# Fitting a minibinder to ARAD1C33550p

This site on ARAD1C33550p poses a mixed chemical problem. Exposed rings offer surfaces to pack against, but they lie among acidic and basic side chains and backbone groups that need polar partners. A 94-residue minibinder has to accommodate both kinds of surface at once.

Target sequence: MSTKDKVEQYIKEHKVFIASKSYCPFCKRAKDLLRSLDVEFFAIELDQIPDGAEIQDILEEITKQRTVPNIFINGVHVGGCDDLFKAHDSGKLKELLGQ

Starting binder: DASLDEIERRDDAEFVAFRIFEKLDDLIQRPKRLNPELIDRLYELVEKKKDKLKPFEELRKLFISKLEKKIKSPEPEIYRRAFRRFLRLLKRIQ

All structures and binding effects here are model predictions, and experiments might show something different.

At the start, binder helix 2 runs past target Tyr23, Pro25 and Phe26 and the stretch from target Arg66 to Val68. The binder loop that follows faces target Asp57 and Glu60, while helix 4 meets target Tyr23. Each round makes substitutions in the incumbent, the best binder so far, and is judged against it.

## The Tyr23 patch and the loop after helix 2

Round 1. Does Leu59→Val compromise binding relative to the incumbent?

Result: No, it is a predicted improvement, and Val59 is carried forward. This helix 4 position packs on target Tyr23 with either side chain. Binder Phe21 and Asp25 now also lie against that ring, so the shorter valine may let the helices settle around it. In exchange, binder Phe15 leaves target Phe26, and binder Arg19 loses its hydrogen bond to the target Val68 backbone.

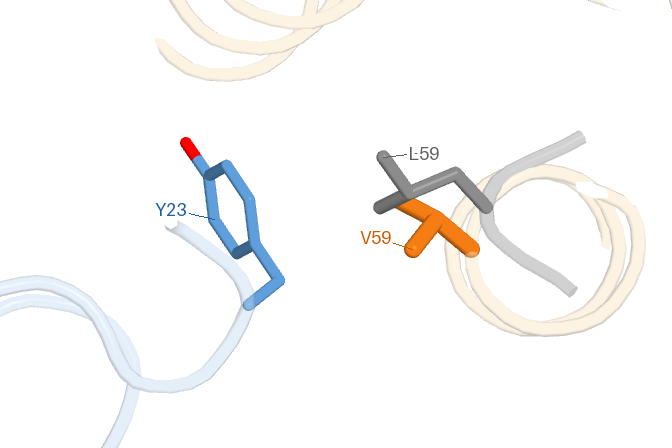
Leu59→Val beside target Tyr23, with the old side chain gray, the new one orange and the target blue. Here and below, any dashes link polar atoms that lie close in one sampled model; some don't hold up in repeat predictions, and the text doesn't count them.

Round 2. Does the variant with Phe18→Leu and Phe21→Tyr lose or gain affinity?

Result: It loses predicted affinity. On helix 2, Leu18 keeps target Tyr23 but trades target Pro25 for Cys24 and Phe26, while Tyr21 still meets target Tyr23. Binder Glu22 loses its hydrogen bond to the target Val68 backbone, and binder Asp26 its salt bridge to target Arg66. New bonds elsewhere apparently do not compensate, though neither substitution can be blamed alone.

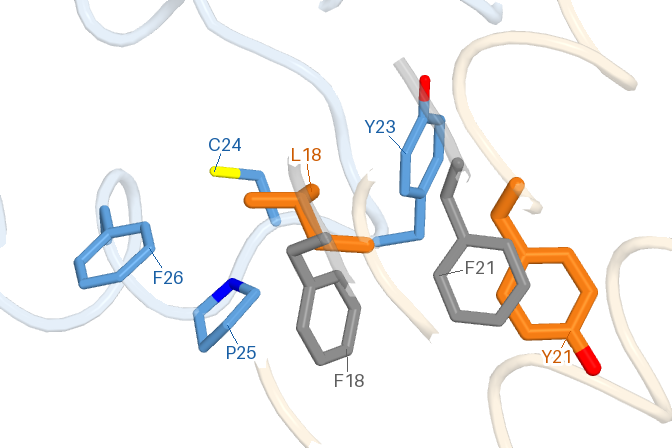
Phe18→Leu and Phe21→Tyr with target Tyr23, Cys24, Pro25 and Phe26.

Round 3. How does the variant with Gln29→Phe and Arg33→His bind compared with the incumbent?

Result: It is predicted to bind more weakly. Gln29, on helix 2, rests against target Ala53, which phenylalanine only grazes. In the loop, Arg33 pairs with target Asp57 and Glu60, whereas the shorter, mostly neutral histidine finds no lasting partner. The two effects cannot be separated here.

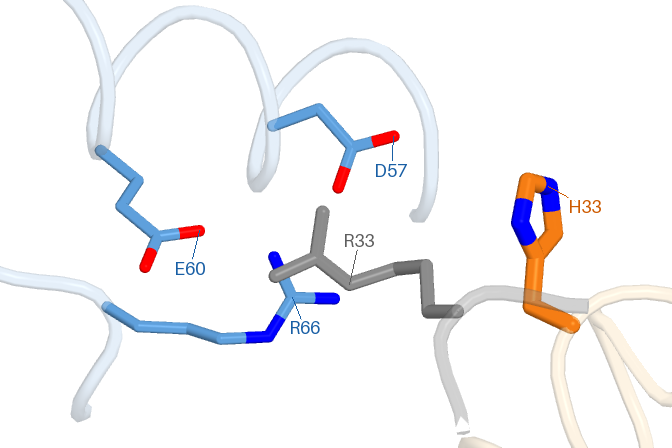
Arg33→His with target Asp57, Glu60 and Arg66.

Round 4. What does Phe18→Trp do to affinity for the target?

Result: It sharply reduces predicted affinity. The larger ring adds target Cys24 and Phe26 to its contacts with Tyr23 and Pro25. However, binder Glu14 leaves target Phe26, and the links from binder Glu22 to target Val68 and binder Asp26 to target Arg66 break. Tryptophan may reach more surface at the cost of unseating helix 2.

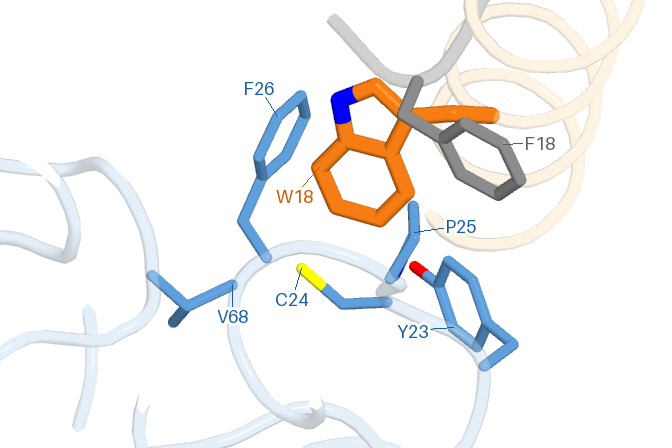
Phe18→Trp with target Tyr23, Cys24, Pro25, Phe26 and Val68.

Round 5. Does Leu62→Lys compromise binding?

Result: Yes, the model predicts that it does. Leu62, on helix 4, packs against target Tyr23, but lysine leaves the ring and merely brushes target Ser22. A flexible, charged side chain seems a poor replacement for this hydrophobic cover.

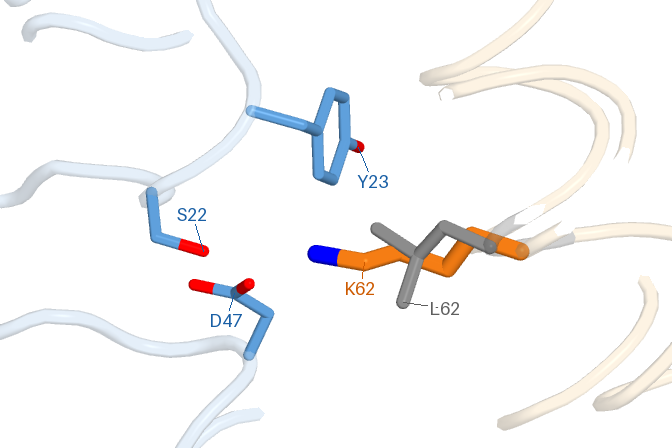
Leu62→Lys with target Ser22, Tyr23 and Asp47.

## Helix 2 and its surroundings

Round 6. Is affinity lost or gained with Glu14→Arg and Val59→Thr?

Result: A great deal of predicted affinity is lost. Glu14, on helix 2, packs on target Pro25 and Phe26 and forms a salt bridge with target Arg29. Arginine reverses the charge and keeps only a faint contact with target Pro25. Threonine resembles valine in shape but is more polar, and scarcely reaches target Tyr23. Either change could contribute.

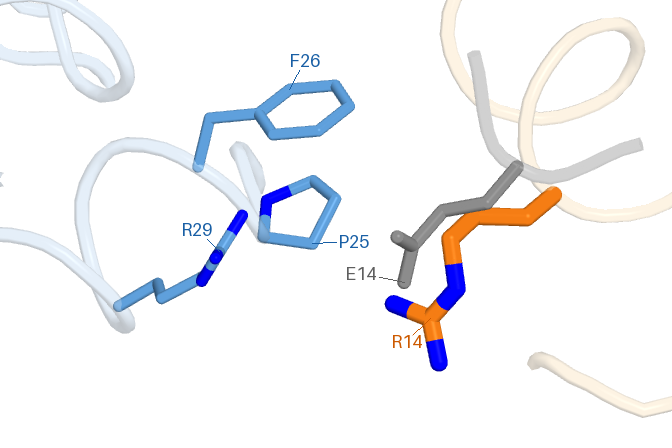
Glu14→Arg with target Pro25, Phe26 and Arg29.

Round 7. How does the variant with Ser3→Leu and Asp11→Glu bind?

Result: It is predicted to bind more tightly, and both substitutions are kept. Neither position 3, in helix 1, nor position 11, in a loop, holds a contact with the target before or after. Binder Arg19 regains its hydrogen bond to the target Val68 backbone, suggesting an indirect effect on how helix 2 sits.

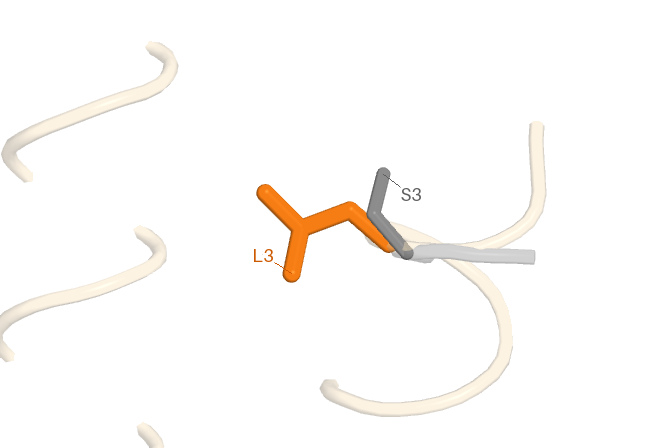
Ser3→Leu, with no target residue near enough to draw.

Round 8. What do Glu22→Ser and Phe63→Leu do to affinity?

Result: They greatly reduce it in the model. Glu22, on helix 2, lies against target Thr67 and hydrogen-bonds to the Val68 backbone. The shorter serine bonds to target Lys21 instead. On helix 4, Leu63 loses the contact that phenylalanine makes with target Tyr23. Both side chains may simply lack the reach.

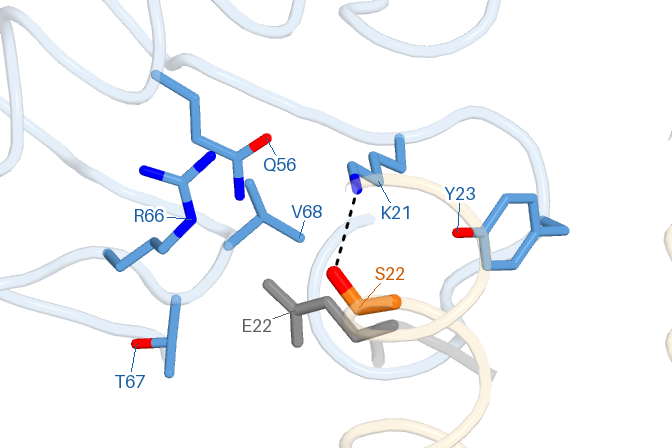
Glu22→Ser with target Lys21, Tyr23, Gln56, Arg66, Thr67 and Val68.

Round 9. Do Glu14→Gln and Asp25→Gln compromise binding?

Result: Yes, severely, by prediction. Both remove a negative charge from helix 2. Gln14 keeps only target Pro25, losing Phe26 and the Arg29 salt bridge. Gln25 rests on target Tyr23 and Asp47, but lacks aspartate's salt bridge to target Lys21 and hydrogen bond to Tyr23. Binder Arg19 also loses its contacts. Neutral amides appear not to replace this pair of acids.

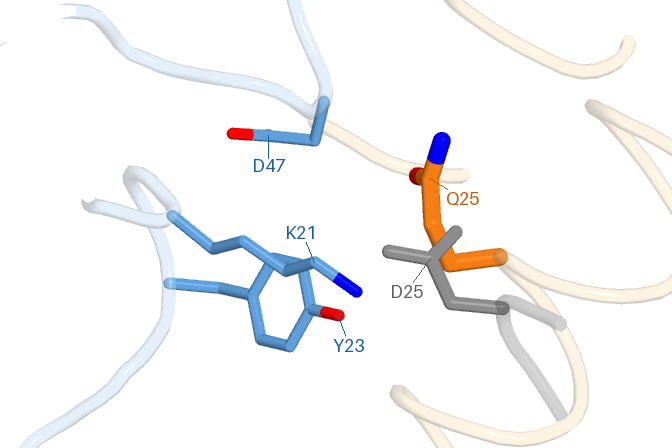
Asp25→Gln with target Lys21, Tyr23 and Asp47.

Round 10. Does combining Glu14→Asp, Phe18→Tyr and Arg33→Lys lose or gain affinity?

Result: The predicted loss is large. Asp14 and Lys33 preserve their charges, yet neither stays in contact with the target, perhaps because both are shorter. Tyr18 keeps phenylalanine's partners and adds target Cys24, but the binder shifts position and its Arg19 disengages. Chemically conservative substitutions can together disturb the geometry.

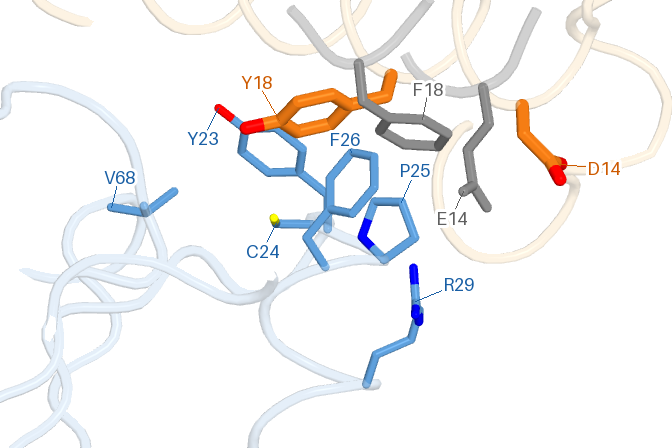
Phe18→Tyr and Glu14→Asp with target Tyr23, Cys24, Pro25, Phe26, Arg29 and Val68.

## Helix 3 and the Pro25–Phe26 surface

Round 11. How does the Glu47→Lys variant bind compared with the incumbent?

Result: Predicted binding is about the same, so the incumbent stays. This helix 3 position has no regular target contact with either residue, which probably explains why reversing its charge matters so little.

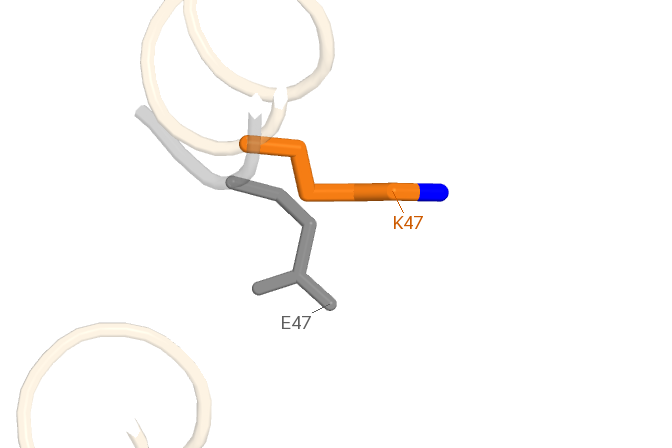
Glu47→Lys, with no target residue within drawing range.

Round 12. What does Glu14→Trp do to affinity?

Result: Predicted affinity falls steeply. Tryptophan still packs on target Pro25 and Phe26 but cannot form the salt bridge to target Arg29. Binder Arg19 and Glu22 also lose their hydrogen bonds to the target Val68 backbone. This lone substitution suggests that packing is not enough at position 14, where charge and fit both seem to matter.

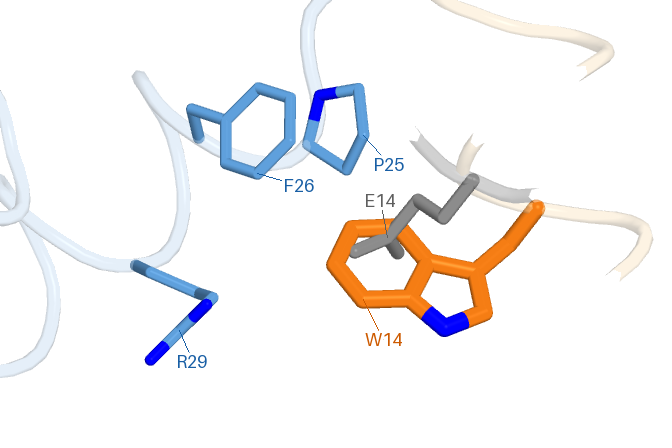
Glu14→Trp with target Pro25, Phe26 and Arg29.

Round 13. Do Phe18→Val and Arg19→Leu compromise binding?

Result: Yes, predicted binding is far weaker. The smaller Val18 keeps target Pro25 and Phe26 but loses Tyr23. Arg19 lies along target Phe26 and Thr67 and bonds to the Val68 backbone; leucine, whose side chain cannot hydrogen-bond, keeps none of this. Binder Glu22 also turns from target Thr67 and Val68 toward Lys21 and Gln56.

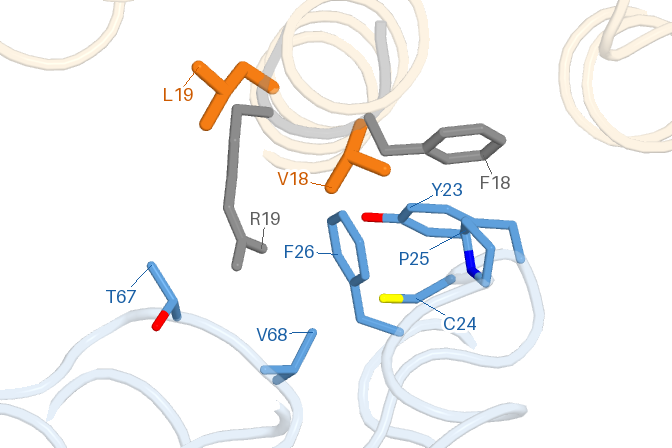
Phe18→Val and Arg19→Leu with target Tyr23, Cys24, Pro25, Phe26, Thr67 and Val68.

## The edges of the interface

Round 14. Is affinity lost or gained with Ala2→Pro, Gln29→Glu and Phe56→Tyr?

Result: Predicted affinity is gained, and all three are carried forward. Position 29 only skims target Ala53 before and after, while position 2, in helix 1, and position 56, in a loop, stay off the target. The contacts do not explain the gain, and no single substitution can take the credit.

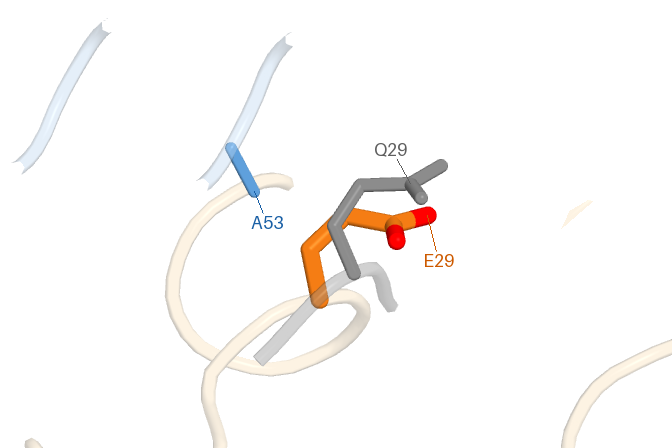
Gln29→Glu beside target Ala53.

Round 15. How does the Arg33→Leu variant bind?

Result: It is expected to bind about as well as the incumbent, which keeps Arg33. Leucine gives up the salt bridges to target Asp57 and Glu60 but still packs on target Arg66, without bringing a positive charge beside it. These effects may cancel, which cautions against blaming rounds 3 and 10 on those salt bridges alone.

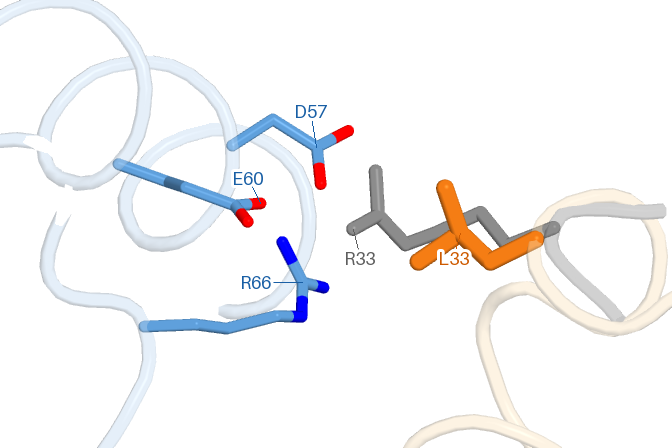
Arg33→Leu with target Asp57, Glu60 and Arg66.

Round 16. What do Glu14→Ser and Val59→Tyr do to affinity?

Result: They lower predicted affinity considerably. The small, neutral Ser14 hardly reaches target Pro25 and Phe26 and forms no salt bridge with target Arg29. Tyr59 still packs on target Tyr23. The loss resembles the other changes at position 14, although tyrosine's bulk may also contribute.

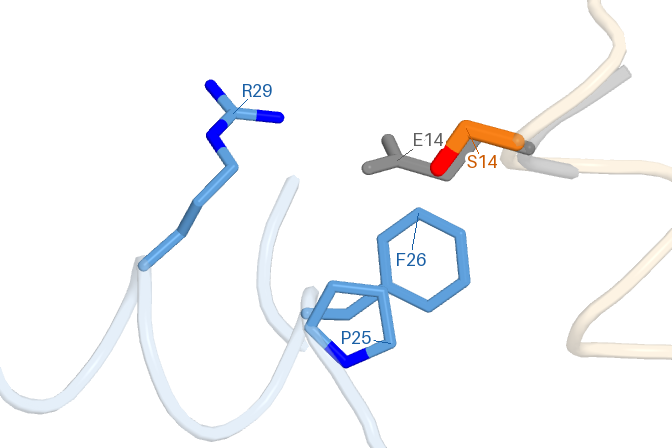
Glu14→Ser with target Pro25, Phe26 and Arg29.

Round 17. Do Glu14→Asn, Phe18→Lys and Glu29→Asn compromise binding?

Result: Yes, heavily, in the prediction. The model cannot place this binder reliably, so its new contacts are unknown. Removing the acid that faces target Arg29, while putting a charge where phenylalanine covers target Tyr23, Pro25 and Phe26, is a plausible cause. Position 29 has little contact to lose.

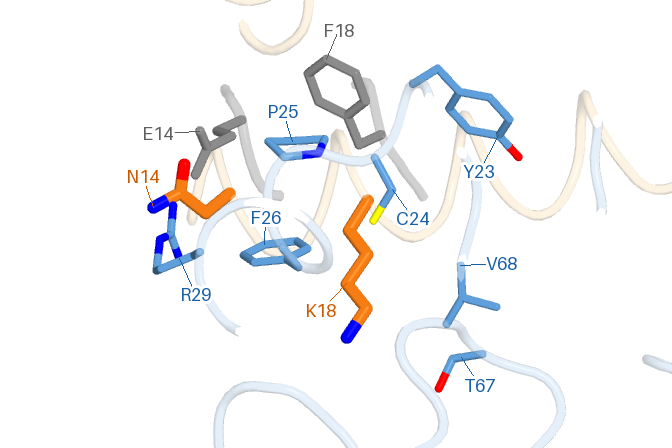
Phe18→Lys and Glu14→Asn with target Tyr23, Cys24, Pro25, Phe26, Arg29, Thr67 and Val68.

Round 18. Does the variant with Arg30→Glu, Pro36→Glu and Val59→Leu lose or gain affinity?

Result: It loses much of its predicted affinity. In the loop, Arg30 packs on target Ala53 and pairs with target Asp57; glutamate does neither and may be repelled. Position 36, in helix 3, remains off the target. Leu59 still meets target Tyr23, but binder Phe21 and Leu62 leave that ring, echoing round 1.

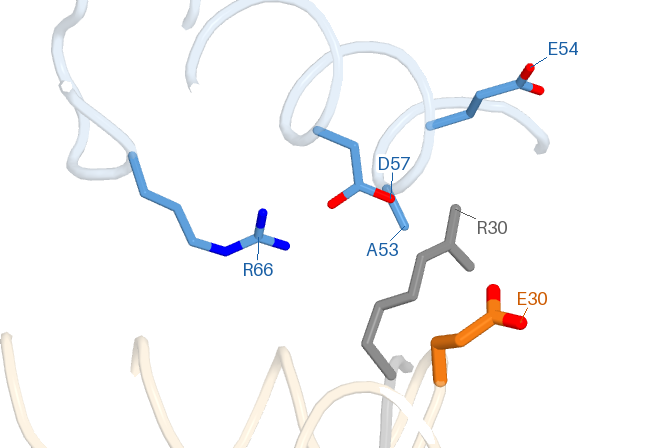
Arg30→Glu with target Ala53, Glu54, Asp57 and Arg66.

## The overall best design

The best design comes from round 14 and carries Ala2→Pro, Ser3→Leu, Asp11→Glu, Gln29→Glu, Phe56→Tyr and Leu59→Val. It is predicted to bind far better than the starting binder, with a confidently modelled interface.

Final binder: DPLLDEIERREDAEFVAFRIFEKLDDLIERPKRLNPELIDRLYELVEKKKDKLKPYEEVRKLFISKLEKKIKSPEPEIYRRAFRRFLRLLKRIQ

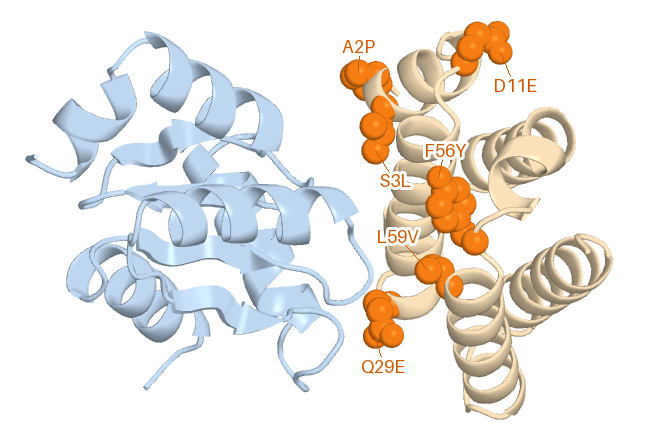
The final complex, with the target pale blue, the binder pale orange and side chains that differ from the start as orange spheres.

## What this target wants

The predictions favor a close hydrophobic surround for target Tyr23, supplied by binder Phe18, Phe21, Val59, Leu62 and Phe63. Phe18 also spans target Pro25 and Phe26. Size matters: valine does better than leucine at 59, and phenylalanine far better than tryptophan at 18.

Around this patch, they favor polar side chains with the charge and reach to meet their partners. Binder Glu14, Asp25 and Asp26 pair with target Arg29, Lys21 and Arg66 respectively, and binder Arg30 with target Asp57. Binder Arg19 and Glu22 hold the target Val68 backbone. Every variant replacing Glu14 fares far worse, but much of the evidence for this network comes from combined substitutions, and Asp26 is never varied.

The predictions tolerate leucine at binder position 33 and lysine at 47, and suggest that residues away from the target can help indirectly. They argue against a positive charge at 62, extra bulk at 18, and shortening, neutralizing or reversing the charged side chains that anchor helix 2.